# Designing a minibinder against S-adenosylmethionine decarboxylase proenzyme

The starting design is an 85-residue minibinder with both strands and helical structure, and the prediction cannot place it on its target with confidence. That target is S-adenosylmethionine decarboxylase proenzyme from Pseudomonadota, and the sequence used may be just one domain of it. All structures and effects described here are computed predictions, and no binding has been measured.

Target sequence: MAQTPFAPGLHLLLDLYGATHLDAVAELECVLRRAAERAGATVIASHFKHFGGGGGVTGLVLLAESHISIHTWPEIGFAAVDIFMCGAARPDLAWQEIEAALKPTRTHLSRIERGTDHLNQASHPAL

Starting design: GVLMKQKKTFPNGFELEAKLELENGKKFVRISLFDPDGKPQWALELLKELYTEAIVDMATSELSEYVDEDKAREFLESVLKVVKQ

The predicted pose of the binder on its target:
């Protein structure tokens, strides 16, 4: 069959409820780095910040062609995770690693393919 | 392996640490901030080539929420000089 371009990327949005380790910078960094590795991505940078005073952690793992980010609310056991990957990377494996490590009681997953129609939107008309 | 390591302890007990590490044939700069109990509160790791003045400016601004800004900048600038060797 003729090969046509596949979708440039896949975005997984994970809402993790009842999750653990949400105030632990070192654990969260370890988890996201392992998730990137399982997905077959190459890490080029990372940044993690704890807000203190019952705030959460915000973290980013920047990959050669992708990213994984997290923001946590330890007081309510909630984490928002973004996984955007393209090419041969396996974002479903990153998702599995994150769930195994953070052990949420419930996950809501949104799966969004990016660039599937390849149409450029016209500039929004001014009123 | 660790190729270089520098530390600074601030009067409020926070510790800022920089390392240059070789991993899988690539050199990474890692900057970490630990609270007085040794718990990491802030971390940044990136390929050595990406550790630039712009990164020093950004990191200084964020670290000023925890420690003295001028002292943090001095530390990060000293790391930049070593890394750019």
């Amino acid at each position: 069959m003729a090969q046509t371009p596949f979708a440039p990327g896949l975005h997984l949005l994970l809402d993790l409820y009842g999750a653990t380790h949400l105030d632990a910078v070192a654990e969260l960094e370890c988890v996201l780095r392992r998730a990137a590795e399982r997905a077959g991505a190459t890490v080029i940078a990372s940044h993690f910040k704890h807000f203190g005073g019952g705030g959460g952690v915000t973290g980013l793992v920047l990959l050669a062609e992708s990213h994984i980010s997290i923001h946590t609310w330890p007081e309510i056991g909630f984490a928002a995770v973004d996984i955007f990957m393209c090419g041969a990377a396996r974002p479903d494996l990153a998702w599995q690693e994150i769930e195994a490590a953070l052990k949420p009681t419930r996950t809501h997953l949104s799966r969004i393919e990016r660039g599937t129609d390849h149409l450029n939107q016209a500039s929004h008309p001014a009123l | 392996g660790v190729l270089m390591k520098q530390k600074k302890t601030f009067p409020n007990g926070f510790e800022l640490e920089a390392k240059l590490e070789l991993e899988n044939g690539k050199k990474f700069v890692r900057i970490s901030l630990f609270d007085p109990d040794g718990k990491p509160q802030w971390a940044l790791e990136l390929l050595k080539e990406l550790y630039t003045e712009a990164i020093v400016d950004m990191a200084t601004s964020e670290l000023s929420e925890y420690v003295d800004e001028d002292k943090a900048r001095e530390f990060l600038e000293s790391v930049l000089k070593v890394v750019k060797q």

Each round makes one substitution in the binder and compares the result with the reference, the best design so far. Residues belong to the binder unless marked as the target's.

## Strand 4, its flanking loops and helix 1

Q: What does P40Q, in the loop before strand 4, do to the starting design?

A: Predicted affinity stays about the same. A flexible, polar glutamine replaces the rigid proline, but neither version has a reliable position on the target. The starting design remains the reference.

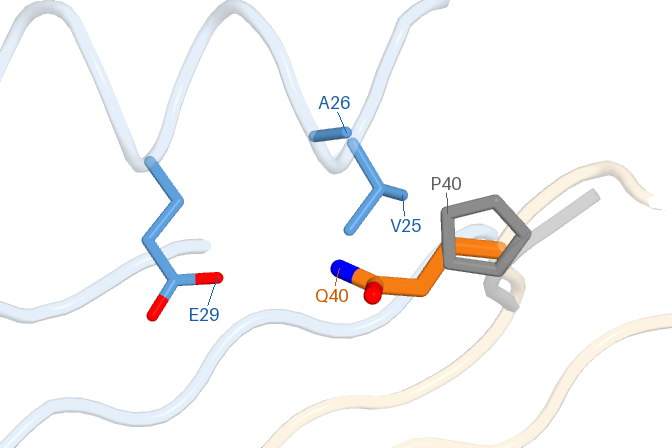
P40Q is shown with the old side chain in gray, the new one in orange, and target V25, A26 and E29 in blue. Here and below, any dashes link polar atoms that lie close in one sampled model; the description keeps to bonds found in a majority of the models.

Q: How does L50V fare in the loop after strand 4?

A: It is inferior by the score and is dropped. Valine is shorter than leucine and branches nearer the backbone, but with both placements uncertain, no contact explains the loss.

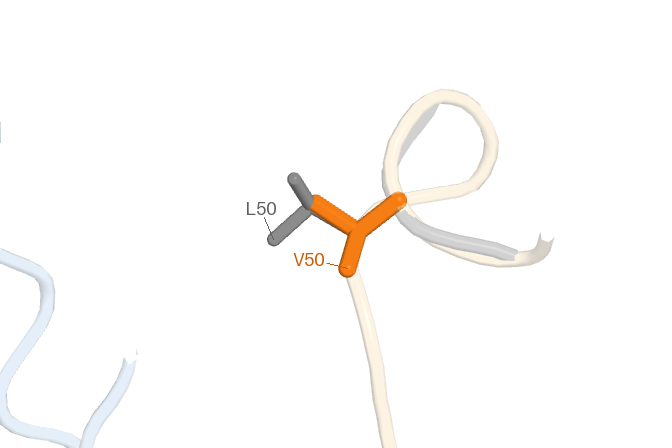
L50V is shown with the old binder laid onto the new pose and no target residue near enough to draw.

Q: What follows from W42I in strand 4?

A: The score hardly moves, and W42 stays. The binder finds no dependable pose with either the broad aromatic ring or the smaller aliphatic side chain.

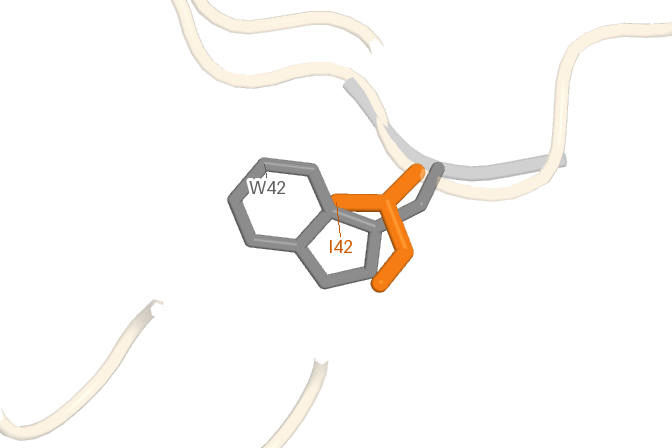
For W42I, the old binder is superimposed on the new pose, with no target residue within drawing range.

Q: Y66F removes a hydroxyl group from helix 1. What is the result?

A: Predicted binding is essentially unchanged. F66 is modelled grazing target H50, whereas the tyrosine version cannot be placed reliably. So light a touch brings no evident benefit, and Y66 is retained.

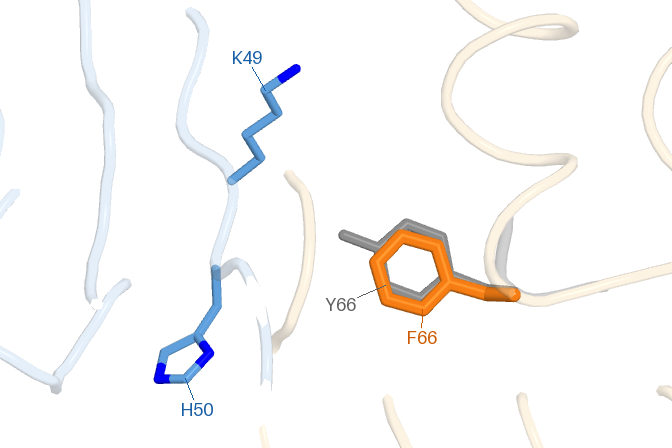
Y66F appears with target K49 and H50.

Q: How does strand 4 respond to L44P?

A: The variant is predicted to bind more weakly and is set aside. Proline lacks a backbone NH and generally suits strands poorly, which may matter here, though neither design docks clearly enough to tell.

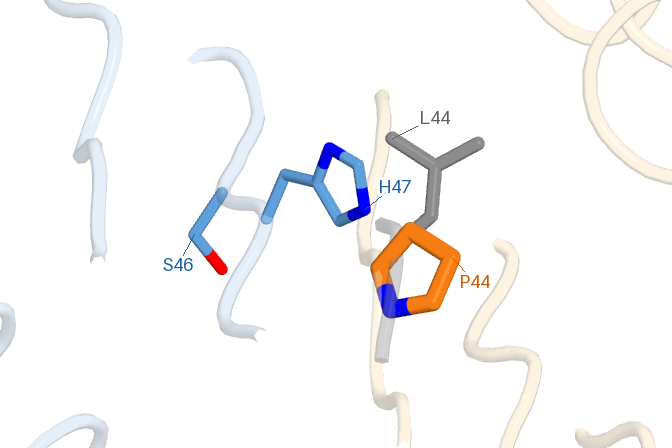
L44P is drawn beside target S46 and H47.

Q: What comes of L46I, farther along the same strand?

A: The two designs are about level by the score. The pose is uncertain with leucine, while its isomer isoleucine rests against target A45. Despite that nonpolar contact, the reference stands.

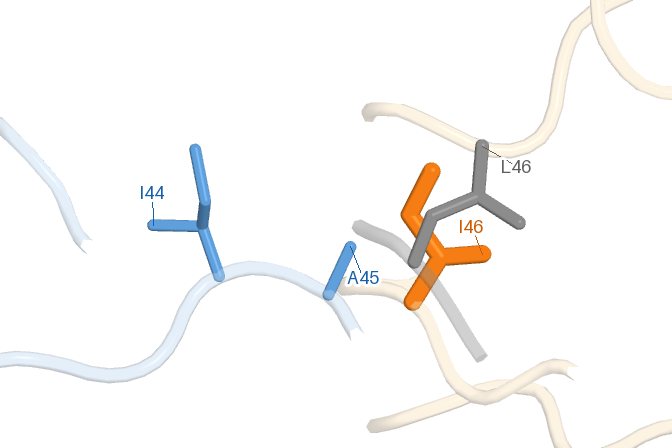
L46I is shown with target I44 and A45.

Q: What happens when L44R puts a positive charge in strand 4?

A: Predicted affinity decreases, so leucine stays. Neither design offers a trustworthy pose to inspect, but together with the proline result, this suggests that position 44 prefers a nonpolar residue compatible with a strand.

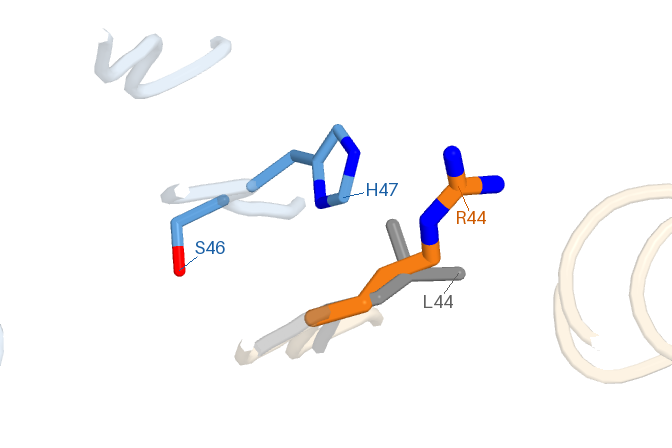
Target S46 and H47 accompany L44R in this view.

Q: How does E62I in helix 1 compare with the reference?

A: It is inferior by the score and is not kept. The binder's placement is unresolved before and after. Isoleucine's beta branch is less favorable in a helix than glutamate's straight chain, which is one possible cause.

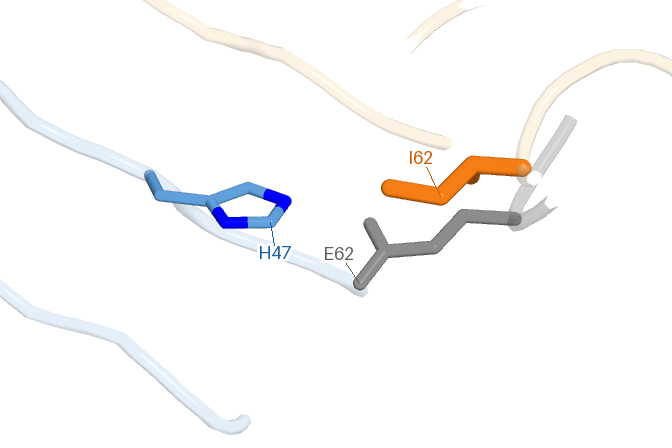
E62I is drawn with target H47.

Q: What is the effect of E45S in strand 4?

A: The modelled interface improves, and this design becomes the reference. The previously unsettled binder now takes a definite pose, with the backbone of S45 hydrogen-bonded to that of target S46, as in paired strands. Because this bond uses no side chain atoms, the benefit is probably indirect: removing glutamate's bulk or charge may let the strands meet.

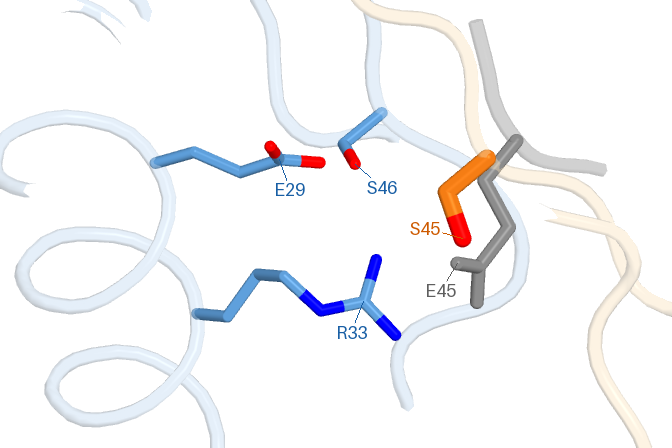
E45S appears with target E29, R33 and S46.

## The sheet facing the target's strand and helix

Q: With S45 in place, what does Q41E do in strand 4?

A: Predicted affinity holds roughly steady, and Q41 stays. Both residues lie against target H50 and share a backbone hydrogen bond with it. Glutamate adds another hydrogen bond to that histidine without apparent gain, perhaps because taking a charged group out of water has a cost.

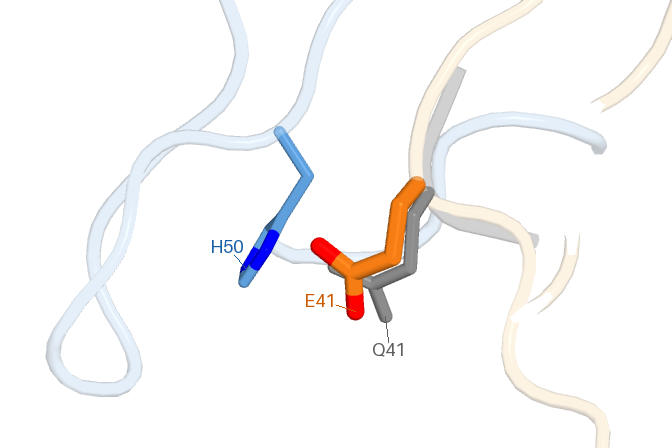
Q41E is shown beside target H50.

Q: How does R30N fare in strand 3?

A: It makes little difference to the score and is not adopted. Arginine only brushes target E29, and the shorter asparagine has no consistent partner. Elsewhere, S45 gains a hydrogen bond to target R33 and Y66 gains one to the backbone of target H50, with no net advantage.

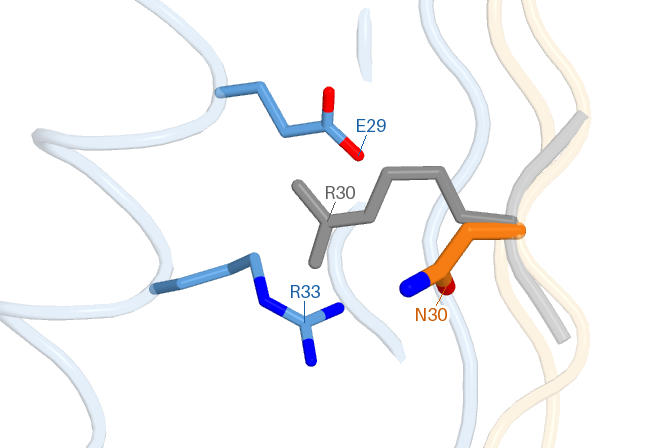
R30N is drawn with target E29 and R33.

Q: S45Y brings an aromatic ring into strand 4. What follows?

A: The modelled interface deteriorates, so serine is retained. Tyrosine keeps the backbone bond to target S46 and leans on target R33. However, E23 loses its salt bridge to target R33 and sits near the like charge of target E37. N24 also loses its hydrogen bond to target E37, and F28 its packing against target V43. The ring seems to displace these neighbors, consistent with serine also outperforming the larger glutamate.

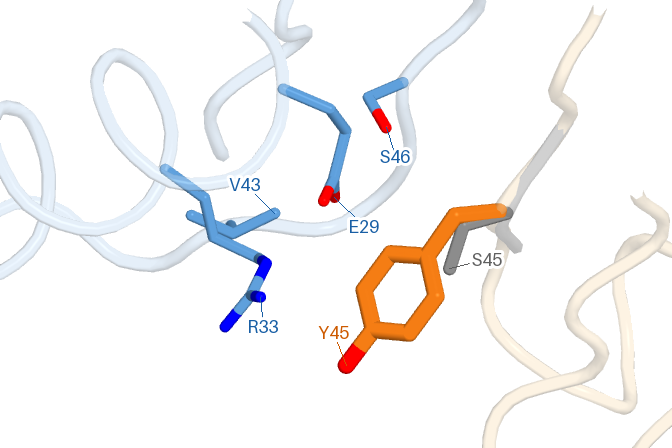
S45Y appears among target E29, R33, V43 and S46.

Q: What does W42I do in strand 4 now that the reference carries S45?

A: Predicted affinity decreases sharply, and the substitution is rejected. Tryptophan lies against target H47 and K49, while with isoleucine the binder can no longer be placed confidently. The broad ring probably anchors the strand pairing. Its earlier removal may have been neutral because there was no settled interface to lose.

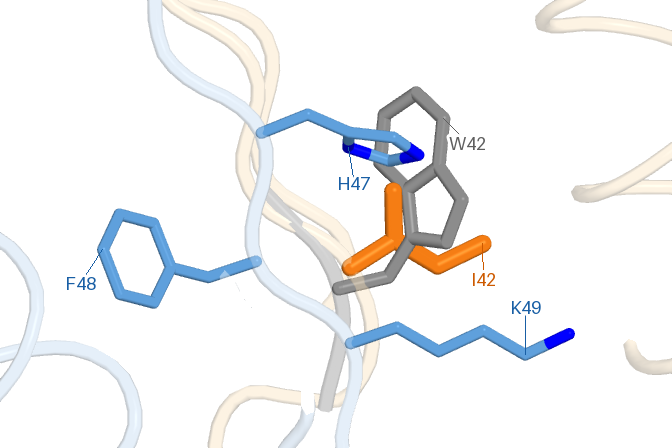
The W42I variant is laid onto the earlier design's pose, with target H47, F48 and K49.

Q: What is the outcome of K26F in strand 3?

A: The design is predicted to bind more weakly, and K26 stays. Like lysine, phenylalanine merely skims target T42, so the ring adds little packing. Meanwhile E23 comes close to target E37, and repulsion between these acids may contribute, especially with lysine's positive charge gone.

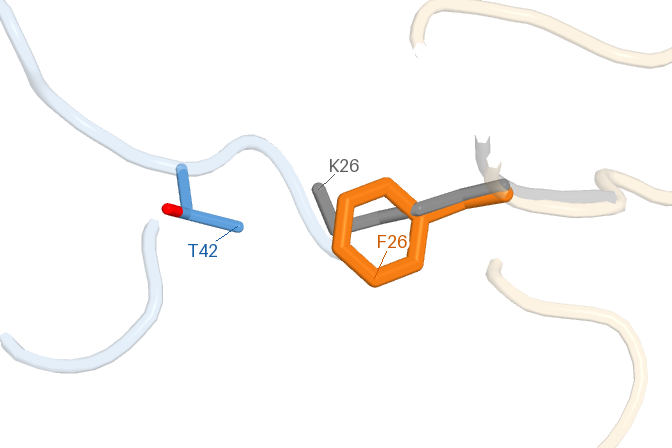
K26F is shown with target T42.

## Around target H47

Q: How does E62M fare in helix 1?

A: The score is about the same, and the reference is unchanged. Glutamate's hydrogen bond to target H47 gives way to methionine packing against that ring, while W42 loses contact with target K49. Since methionine is tolerated, isoleucine's earlier loss may reflect shape more than charge, although that round used a different reference.

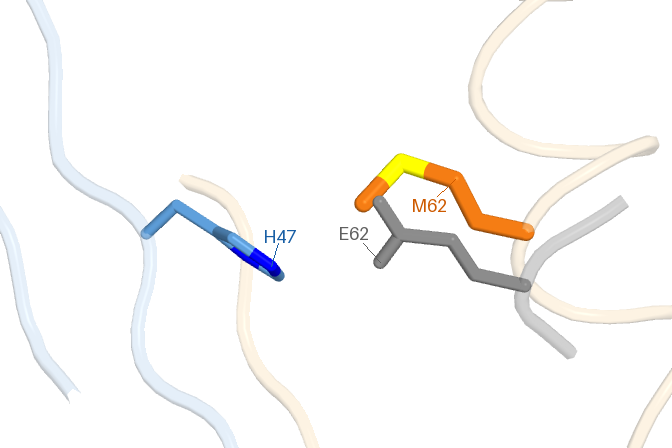
E62M is drawn beside target H47.

Q: What happens when L44D puts a negative charge in strand 4?

A: Predicted affinity decreases, and leucine is kept. Leucine packs against target H47, whereas the short aspartate scarcely reaches target S46 and H47. The backbone of A43 also loses its hydrogen bond to target H47. With proline, arginine and aspartate all inferior, leucine's nonpolar bulk and ease in a strand appear to matter.

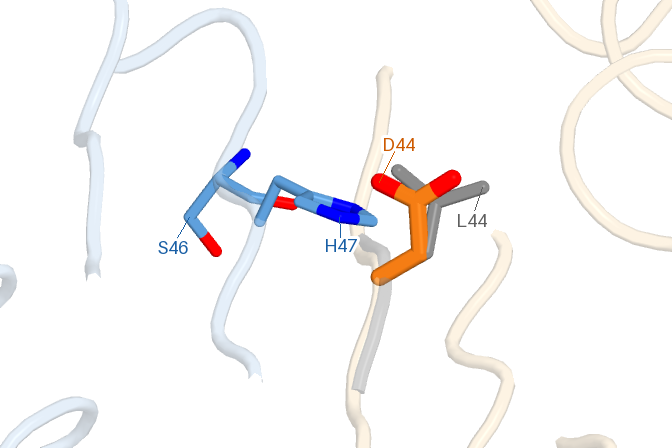
L44D appears with target S46 and H47.

## Strand 4 and the loop leading into it

Q: What does K39H change in the loop before strand 4?

A: Predicted binding is much as before, so K39 remains. Neither residue holds a lasting contact with the target. Y66 gains a hydrogen bond to the backbone of target H50, and E23 nears the like-charged target E37, changes that may cancel or simply be minor.

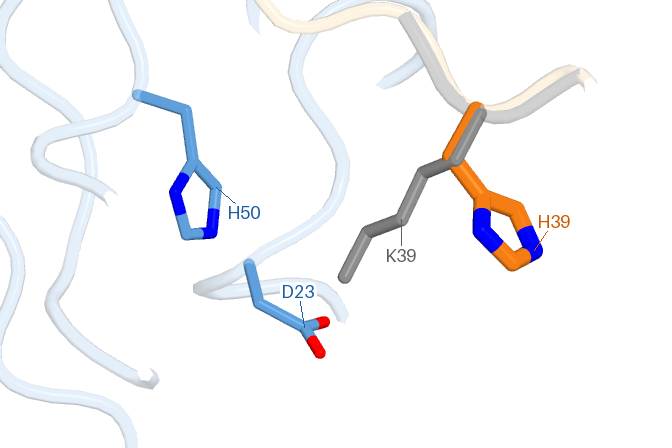
K39H is shown with target D23 and H50.

Q: A43S adds a hydroxyl group to strand 4. What is the result?

A: The design is predicted to bind far more tightly and becomes the reference. Serine preserves alanine's backbone hydrogen bonds, to target H47 and to the backbone of target F48, and adds a hydrogen bond to target E29. A small hydroxyl donor suits that carboxylate, and it probably helps by tying the binder to the target's helix without crowding the paired strands.

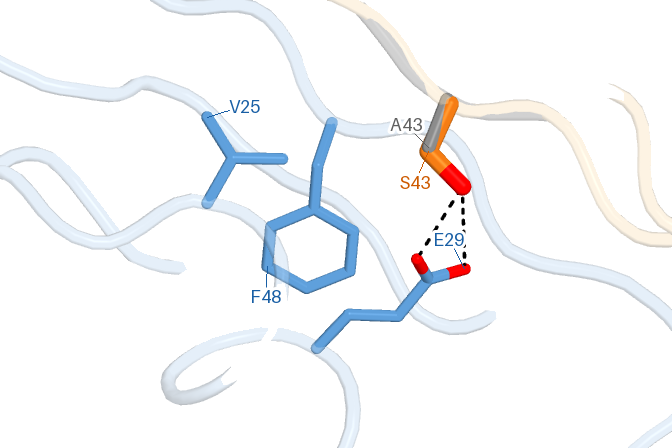
A43S is drawn with target V25, E29 and F48.

Q: With S43 and S45 in place, how does the loop substitution P40V fare?

A: It is superior by the score and is carried forward. Proline and valine both rest against target V25, so the contacts alone do not explain the gain. Valine may fit this nonpolar spot better or free the backbone as it enters the strand. Glutamine's neutral result here says little, because that design had no settled pose.

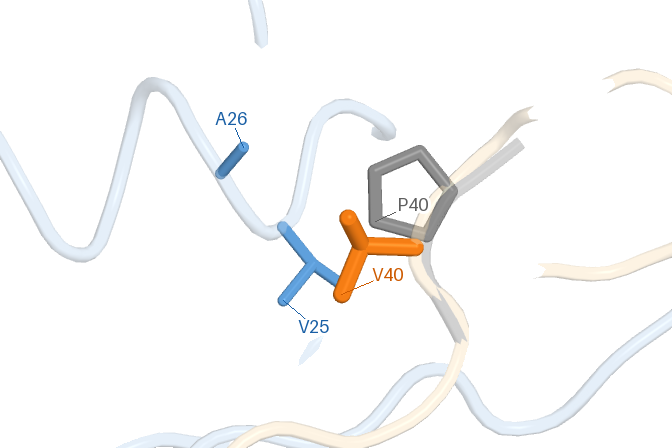
P40V appears beside target V25 and A26.

## The whole interface

The best design overall carries E45S, A43S and P40V. It is far superior to the start by the score, and its interface is predicted with confidence.

Final design: GVLMKQKKTFPNGFELEAKLELENGKKFVRISLFDPDGKVQWSLSLLKELYTEAIVDMATSELSEYVDEDKAREFLESVLKVVKQ

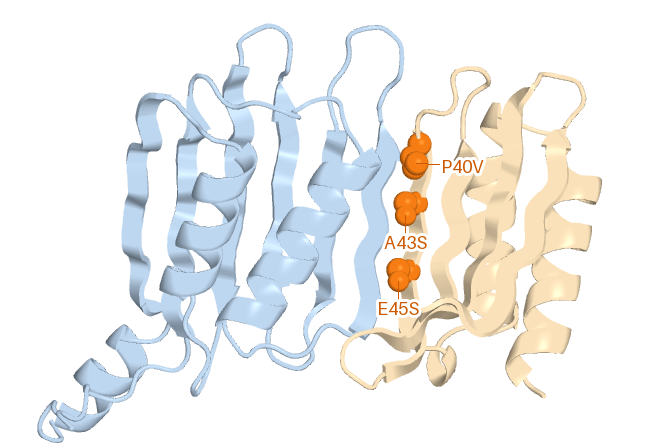
The whole final complex shows the target in pale blue, the binder in pale orange, and side chains that differ from the start as orange spheres.

The predictions favor a binder that pairs a strand with the target's strand from I44 to H50. Q41, S43, S45 and L47 form backbone hydrogen bonds with target H50, F48, S46 and I44, respectively. Along this stretch, the preferred side chains are a small one at 45, a small hydrogen bond donor at 43 for target E29, a broad aromatic at 42 over target H47 and K49, and leucine at 44 against target H47. Valine at 40 covers target V25, while L46 and L47 meet target A45 and I44.

Around this core, E23 forms a salt bridge with target R33, N24 hydrogen-bonds to target E37, and F28 lies against target R33, V43 and I44, though none of these binder positions is tested directly. K26 rests on target T42. R30 ends up in a salt bridge with target E29, but also near the like charge of target R33. E62 hydrogen-bonds to target H47, and methionine serves about as well there in the round that tests it.

The predictions argue against bulk at 45, isoleucine in place of the ring at 42, proline or a charge at 44, and phenylalanine at 26. They also disfavor valine at 50 and isoleucine at 62, though only in designs without a reliable pose. Extra contacts alone often leave the score unchanged, and the favored side chains are those that fit their target neighbors while leaving the strand pairing and its surrounding contacts intact.